# Tuning a helical minibinder against a YceI family protein

The target was a YceI family protein from Corynebacterium, possibly just one domain of it: MTQIVLQGDYDIDPDHTAVYIEARHAMVTKIRGVFDDWEGTFSVGENLHDLKLTATVRASSINTGVPPRDVHLRSADFLDVREYPEITFESTNAWLDDELHGKVEGTLTLKGIARHEVFTLTLGGADIDPFGKYRVGFEARTEINRRDYGVMFQTVLESGGVLVSDNVTIVIDGSIVYRDPEPESGAGEF

The starting design was an 83-residue minibinder: EKLFEGINISEEEFEELVEKASERYGIDFSEVSYEDIQEAQEIAKKSRNFSELAIGLEKKFDESMAYYIELIFFEYALYMKER

Folding the sequences together gives this model.
């Protein structure tokens, strides 16, 4: 198994990275909302505990493919993008439990409320791309309760029916690309 | 047991519900016709809760139209709760 090396500075590849959320509609149908407009930084010092990961997501870029739902999600009932245009994450720690699995923790700020969150990290492997750049695939995933961030829309009707679940899964699924043309030790042949 | 047993929305009530929903959500409901609501209420009559209603609407209408109609029926439920 090829050992994955993460030390150094990376670009998060926007062409191969998706930032999205998943929730239940009507308690049965999974809905996926992709954020089309985001940016981030990724660098690791001595080891992964010294990860510096930042992400900034433009809340108005939410896209579920359903126009009236997207208007609703941008409103004060949900993301309130006029007041809170950005969703941000700043890492505070990270580690691997084995060669492919670990955690990234940090501060998620959503709708102006900052909370500690822990993402489960899964590495998908490393390779040299056609341009000679060292690339690492990853997925980071966590579950939040939207009410903890002040997203309170929903009335529970007398029958107990609900329109949108409280638990929301956040997923980042993508690639990082080593920025320096001379990779650090362990990337060797570059 | 049915959430909307006996539902029979008049055209006047439909217009009022659309107006209230438009004000509440900031959404333009002009794509929804009274005929759409008449079709949807037959599904609502058979539904025990909002989840069953939403599933039935999503089988009948495209996803955007179903969302518009779900919000209108949510408004109707609020209206009935106040009676």
């Amino acid at each position: 198994m090829t050992q994955i090396v993460l030390q150094g500075d990376y670009d998060i590849d926007p062409d191969h990275t998706a930032v999205y959320i998943e929730a239940r509609h009507a308690m049965v149908t999974k809905i996926r909302g992709v954020f089309d407009d985001w940016e981030g930084t990724f660098s690791v010092g001595e080891n992964l505990h010294d990860l510096k990961l930042t992400a900034t997501v433009r809340a108005s870029s939410i896209n579920t493919g359903v126009p009236p739902r997207d208007v609703h999600l941008r409103s004060a009932d949900f993301l309130d993008v006029r007041e809170y245009p950005e969703i941000t994450f700043e890492s505070t720690n990270a580690w691997l439990d084995d060669e492919l699995h670990g955690k990234v923790e940090g501060t998620l700020t959503l709708k102006g409320i900052a909370r500690h969150e822990v993402f489960t990290l899964t590495l998908g492997g490393a390779d040299i791309d056609p341009f000679g750049k060292y690339r690492v695939g990853f997925e980071a995933r966590t579950e939040i309760n939207r009410r903890d961030y002040g997203v309170m829309f929903q009335t529970v009707l007398e029958s107990g029916g609900v329109l949108v679940s409280d638990n929301v899964t956040i997923v980042i699924d993508g690639s990082i690309v080593y920025r320096d043309p001379e990779p650090e030790s362990g990337a060797g042949e570059f | 047991e049915k959430l909307f047993e006996g539902i029979n929305i008049s055209e006047e009530e439909f217009e009022e519900l659309v107006e209230k929903a438009s004000e509440r959500y900031g959404i333009d409901f002009s794509e929804v016709s009274y005929e759409d609501i008449q079709e949807a209420q037959e599904i609502a009559k058979k539904s025990r809760n909002f989840s069953e209603l939403a599933i039935g609407l999503e089988k009948k209408f495209d996803e955007s139209m179903a969302y518009y109609i779900e919000l209108i029926f949510f408004e109707y439920a609020l209206y009935m709760k106040e009676r």

The site spanned three parts of the target: a stretch of strand and loop from His25 to Val28, a largely helical patch around Pro68, Arg69, Val71 and His72, and a loop running from Phe153 to Leu163. The binder's third helix lay against the first of these, while its fourth helix reached all three. Binder Tyr25 and Ile27, at the end of the first helix and in the following loop, also met the helical patch.

Every structure and outcome here was computed, and none has been checked by experiment. Each mutant was built on the best design so far, called the working design, and compared with it. Mutations always refer to the binder.

## Around the target's His25 and Pro68

The first mutant was E58L, and the prediction classed it as affinity-enhancing. In the binder's third helix, Glu58 had made a hydrogen bond to target His25. Leucine gave that up and only grazed target Thr29, so the contacts alone do not explain the gain. One possibility is that a carboxylate here cost more to pull out of water than its hydrogen bond repaid. E58L entered the working design.

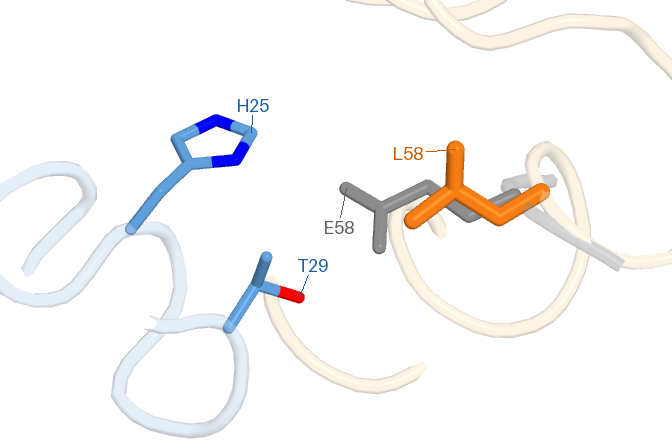
E58L beside target His25 and Thr29, with the old side chain in gray, the new one in orange and the target's residues in blue. These views use one predicted model apiece and draw its polar contacts as dashes; a bond that most other predictions lack is treated as absent in the text.

Against the target, the Y67F/Y68H form was predicted to perform far worse than the working design. In the fourth helix, binder Tyr67 had rested against target His25, Pro68, Arg69 and His72, with a hydrogen bond to His72, while binder Tyr68 leaned on Pro68. The mutant could not be placed reliably on the target. Phenylalanine lacks the hydroxyl for that hydrogen bond, and histidine offers proline a smaller, more polar surface, so either mutation could have been responsible.

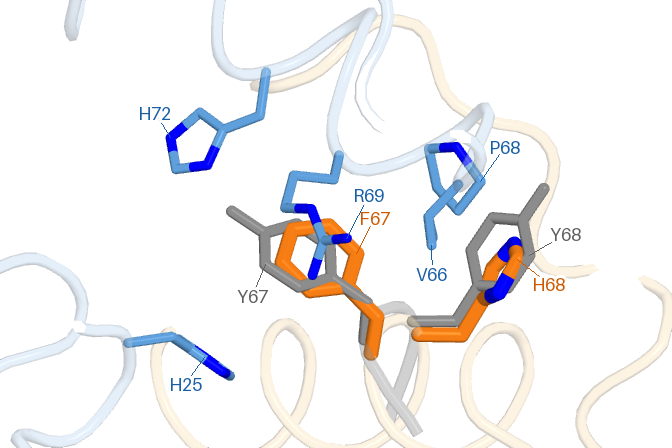
Y67F/Y68H with target His25, Val66, Pro68, Arg69 and His72.

The I27L/S64D/F74I change was neutral for predicted binding. Binder Leu27 kept isoleucine's contacts with target Pro68 and Val71 but no longer reached His72. In the fourth helix, Asp64 only brushed the target around Pro68, where serine had sat snugly. Binder Ile74 held on to target Phe153 and lost phenylalanine's contact with Thr155. These small losses seemed tolerable, but the working design stayed as it was.

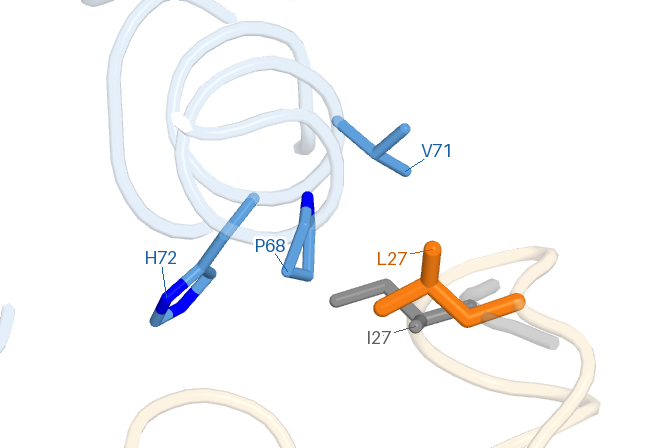
I27L with target Pro68, Val71 and His72.

Next came Y68A/L71A, which was expected to worsen binding greatly. Binder Tyr68 had covered target Pro68, and binder Leu71, a turn further along the helix, had lightly touched target His72. With both cut back to methyl groups, no trustworthy complex emerged. The pair may have removed too much nonpolar surface from this face of the helix, or loosened the binder's own fold.

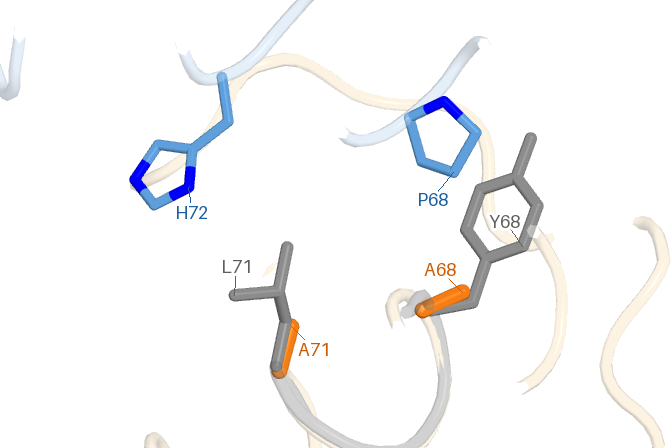
Y68A/L71A laid onto the earlier design's pose, with target Pro68 and His72.

Mutant G26S/I55R/F74H was classed as neutral in predicted affinity and was set aside. Binder Ser26 skimmed target Val71, just as glycine had. Binder Arg55 lay against target Val28 in place of isoleucine, presumably using the hydrocarbon part of its long side chain. The ring of binder His74 met target Phe153 and Thr155 as phenylalanine's had. All three residues became more polar, yet each kept its partners.

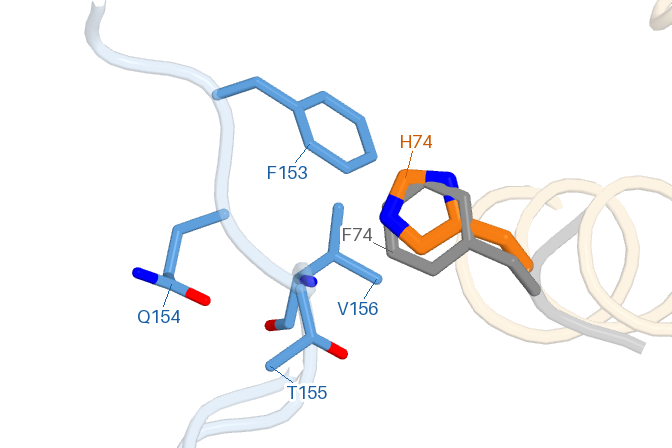
F74H with target Phe153, Gln154, Thr155 and Val156.

The I27Q/E70Q form fell far short of the working design in modelled binding, and it had no dependable pose. Binder Ile27 had nestled among target Pro68, Val71 and His72, a largely nonpolar setting that probably suits an amide poorly. Binder Glu70, in the fourth helix, had hydrogen-bonded to target His25 and touched Leu163. Glutamine can still form hydrogen bonds but lacks the charge, which may have mattered too.

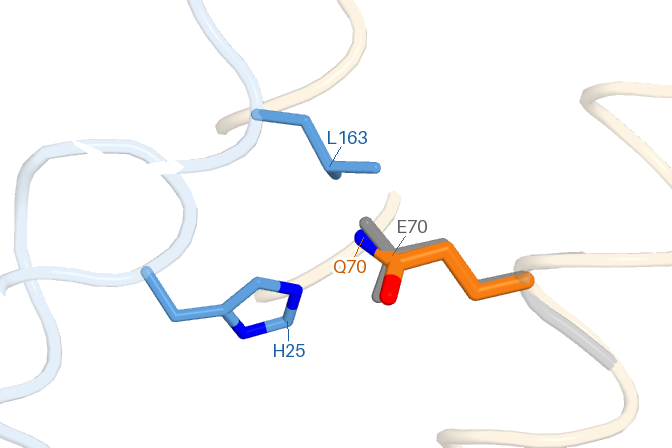
E70Q laid onto the earlier design's pose, with target His25 and Leu163.

## The Ala26–Met27 loop and the Phe153 loop

The S51I/Y68L change helped predicted binding. In the third helix, binder Ser51 had touched target Ala26 and hydrogen-bonded to its backbone. Isoleucine traded that bond for nonpolar contact with both Ala26 and Met27. Binder Leu68 took over tyrosine's place against target Pro68, suggesting that an aromatic ring was not required there. Elsewhere, binder Phe74 gained a contact with target Leu163. Broader hydrophobic packing is a plausible explanation, though the credit belongs to the pair. Both mutations joined E58L in the working design.

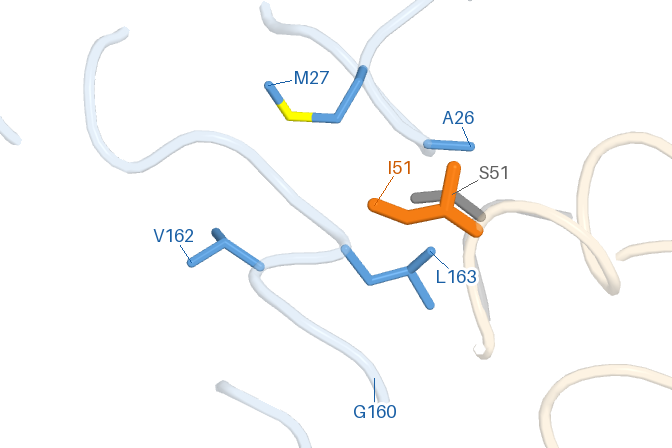
S51I with target Ala26, Met27, Gly160, Val162 and Leu163.

Consider F74Y, which tended to worsen binding in the models. Binder Phe74 had by now settled among target Phe153, Leu157 and Leu163. Tyrosine lost those partners and lay against Thr155 instead, and a new contact between binder Phe50 and target Gly160 did not make up the difference. Since histidine had been tolerated here in an earlier combination, polarity alone is an unlikely cause. More probably, the hydroxyl at the ring's tip did not fit among these side chains.

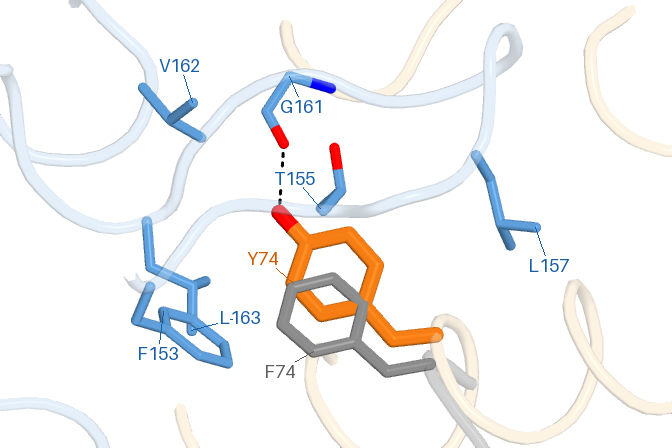
F74Y with target Phe153, Thr155, Leu157 and Leu163.

For mutant F74M, the computed classification was affinity-neutral. Methionine kept target Phe153 and Leu163 but let go of Leu157, and binder Glu70 lost its own contact with Leu163. A flexible, nonpolar chain could apparently stand in for the ring. With no clear gain, the working design kept Phe74.

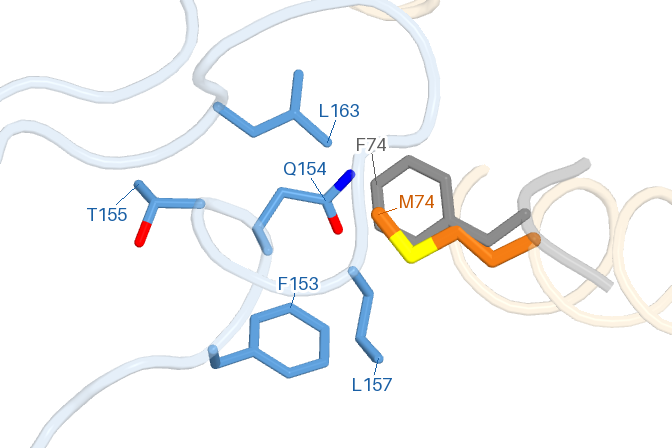
F74M with target Phe153, Thr155, Leu157 and Leu163.

The I37F/R48E form was predicted to perform on a par with the working design and was not adopted. Binder position 37 lies in the second helix and position 48 in a loop, and neither had a lasting contact with the target before or after. Elsewhere, binder Leu78 picked up target Val156 while binder Glu70 lost Leu163. Even a charge reversal seemed to matter little at this distance from the target.

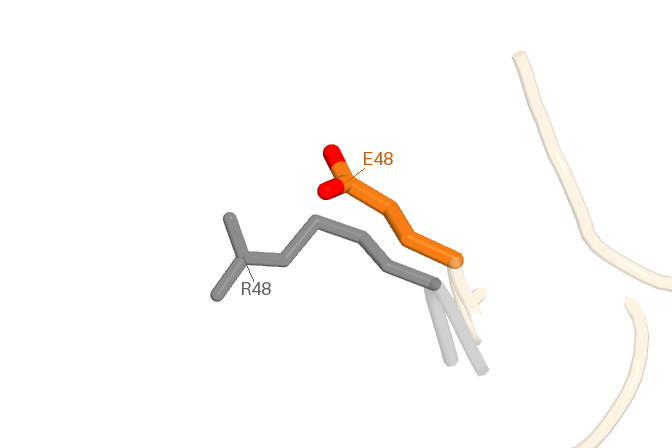
R48E, with no target residue close enough to be drawn.

The I51S/K81V change badly hurt predicted binding. Back at binder position 51, serine recovered its hydrogen bond to the backbone of target Ala26 but gave up Met27. Near the end of the fourth helix, a glancing contact from binder Lys81 to target Val156 became an equally faint one from valine to Leu157. The result fits a preference for nonpolar bulk at position 51, although valine also removed a charge and is less comfortable in a helix.

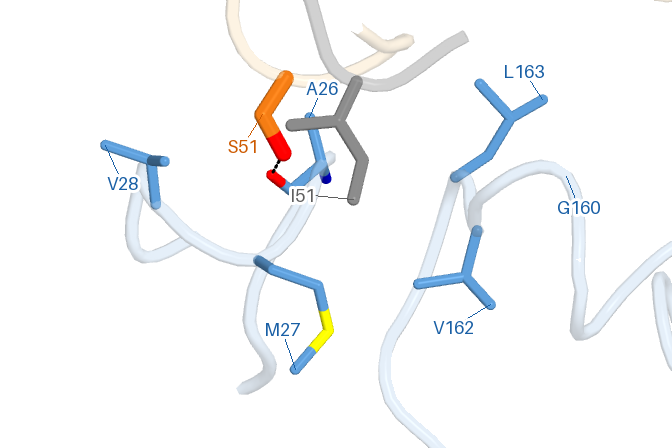
I51S with target Ala26, Met27, Val28, Gly160, Val162 and Leu163.

## Across the face of the binder

Then there was I27V/I55L/S64L, expected to weaken binding sharply. Binder Ile27 had touched target Pro68, Val71 and His72, binder Ile55 had met Val28, and binder Ser64 had sat against Pro68. The mutant yielded no convincing pose, so there were no new contacts to inspect. Valine may have been too short at position 27, or leucine too bulky at 64. The reshaped side chain at 55 could not be excluded either.

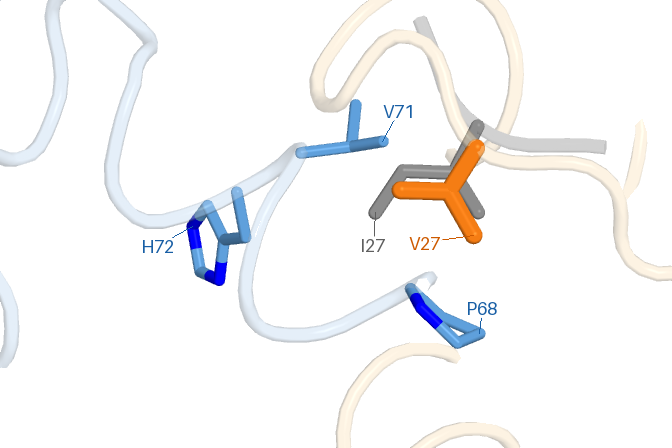
I27V with target Pro68, Val71 and His72.

Mutant N49E/S64N/F74V was classed as strongly affinity-reducing in the prediction. Binder Asn49, in the loop before the third helix, had touched target Gly160, whereas glutamate found no regular partner. Binder Asn64 still met target Pro68. Binder Val74 lost target Phe153, Leu157 and Leu163 and lay against Thr155, much as tyrosine had. That resemblance makes position 74 a suspect, although the other mutations may have contributed.

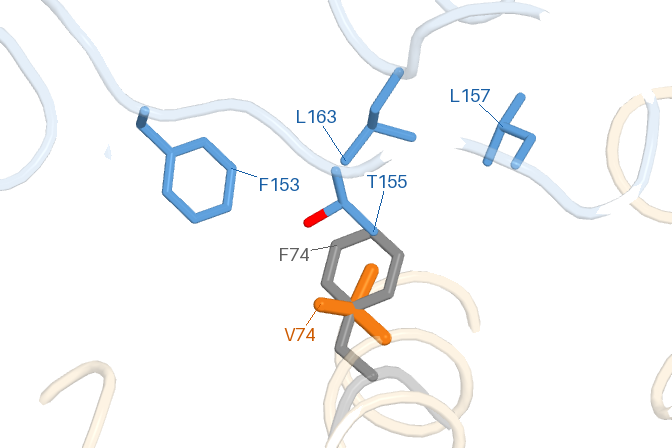
F74V with target Phe153, Thr155, Leu157 and Leu163.

The L3N/F50I/E70D form did far worse than the working design in computed binding. Binder Asn3 lost leucine's faint contact with target Ser159. Binder Ile50 lay against target Leu157, whereas phenylalanine had grazed Gly160 and Leu163. Binder Asp70, one carbon shorter than glutamate, lost both the hydrogen bond to target His25 and the contact with Leu163. Binder Asn49, Ile51 and Phe74 also parted from target Gly160, Met27 and Leu163 respectively. Such scattered losses suggest that the binder had shifted on the site.

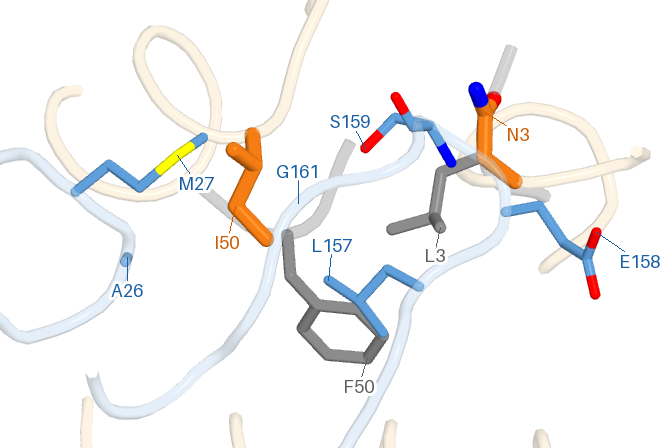
F50I and L3N, with the old binder laid onto the new pose, near target Ala26, Met27, Leu157 and Ser159.

The V18I/L58Y/E75K change helped binding, according to the prediction. Binder Tyr58 lay against target His25, where leucine had only skimmed Thr29. Binder positions 18 and 75, in the first and fourth helices, had no consistent target contact before or after. Elsewhere, binder Arg24 formed a salt bridge with target Asp77 and binder Leu71 closed in on His72, while binder Phe74 lost Leu163. Tyrosine's ring against histidine is the most direct explanation, but the other two mutations could have acted through the fold or the overall charge. All three were carried forward.

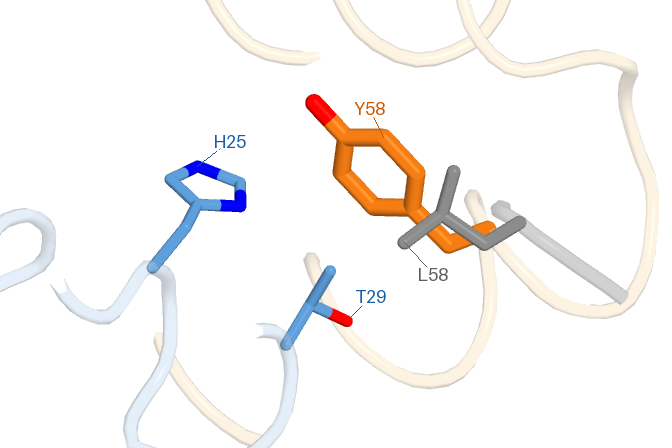
L58Y with target His25 and Thr29.

Consider I7V/I37F/F74M, which tended to leave modelled binding alone. Binder positions 7 and 37 made no lasting target contact with either side chain. Binder Met74 kept target Phe153 and exchanged Gln154 and Leu157 for Leu163, while binder Leu71 slipped away from His72. Methionine again looked like a workable substitute, and the working design was unchanged.

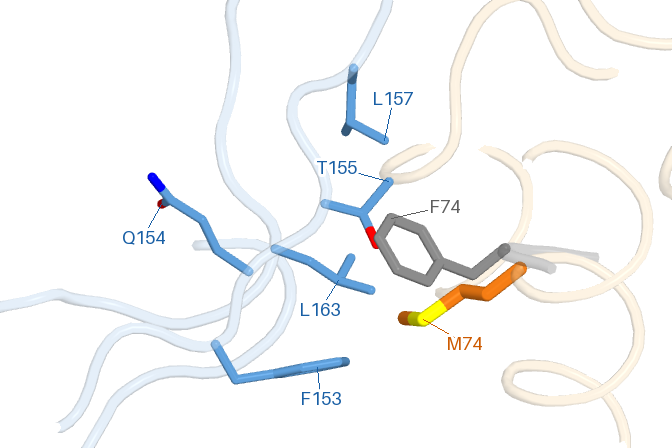
F74M with target Phe153, Gln154, Leu157 and Leu163.

## The whole interface

The best design overall differed from the start by V18I/S51I/E58Y/Y68L/E75K: EKLFEGINISEEEFEELIEKASERYGIDFSEVSYEDIQEAQEIAKKSRNFIELAIGLYKKFDESMAYLIELIFFKYALYMKER

Its predicted binding was far better than the starting design's, and its interface was modelled with confidence. Salt bridges linked binder Arg24, Glu63 and Lys81 to target Asp77, Arg69 and Glu158 respectively.

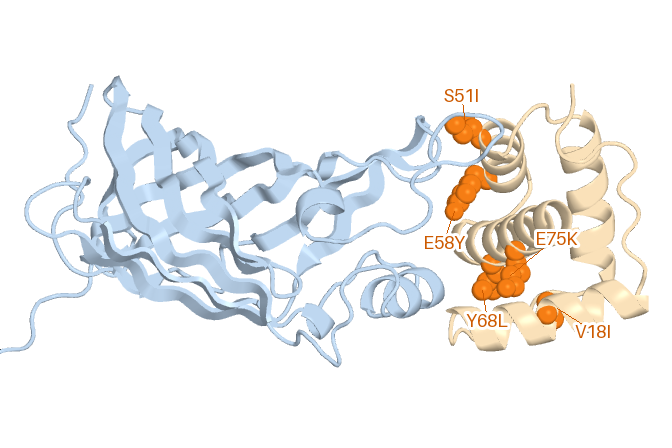
The whole final complex, with the target in pale blue, the binder in pale orange and the side chains that differ from the start as orange spheres.

## What the target wants

At the target's Pro68–His72 patch, the predictions favored sizeable nonpolar side chains, with isoleucine or leucine at binder position 27 and leucine at 68 and 71. They also favored keeping binder Tyr67, hydrogen-bonded to His72, and a small or modest polar residue at 64. At target His25, they favored binder Glu70 as the hydrogen-bonding partner and an uncharged residue at 58, with tyrosine in the best design. Target Ala26 and Met27 appeared to prefer isoleucine to serine at binder position 51.

Against the target's Phe153 loop, the predictions favored phenylalanine or methionine at binder position 74. Every tolerated residue there kept contact with Phe153, and tyrosine, which lost it, was unfavorable on its own. The other warnings came from combined mutations and are less certain. They argue against valine at 74, glutamine or valine at 27, alanine or histidine at 68, and shortening or neutralizing Glu70.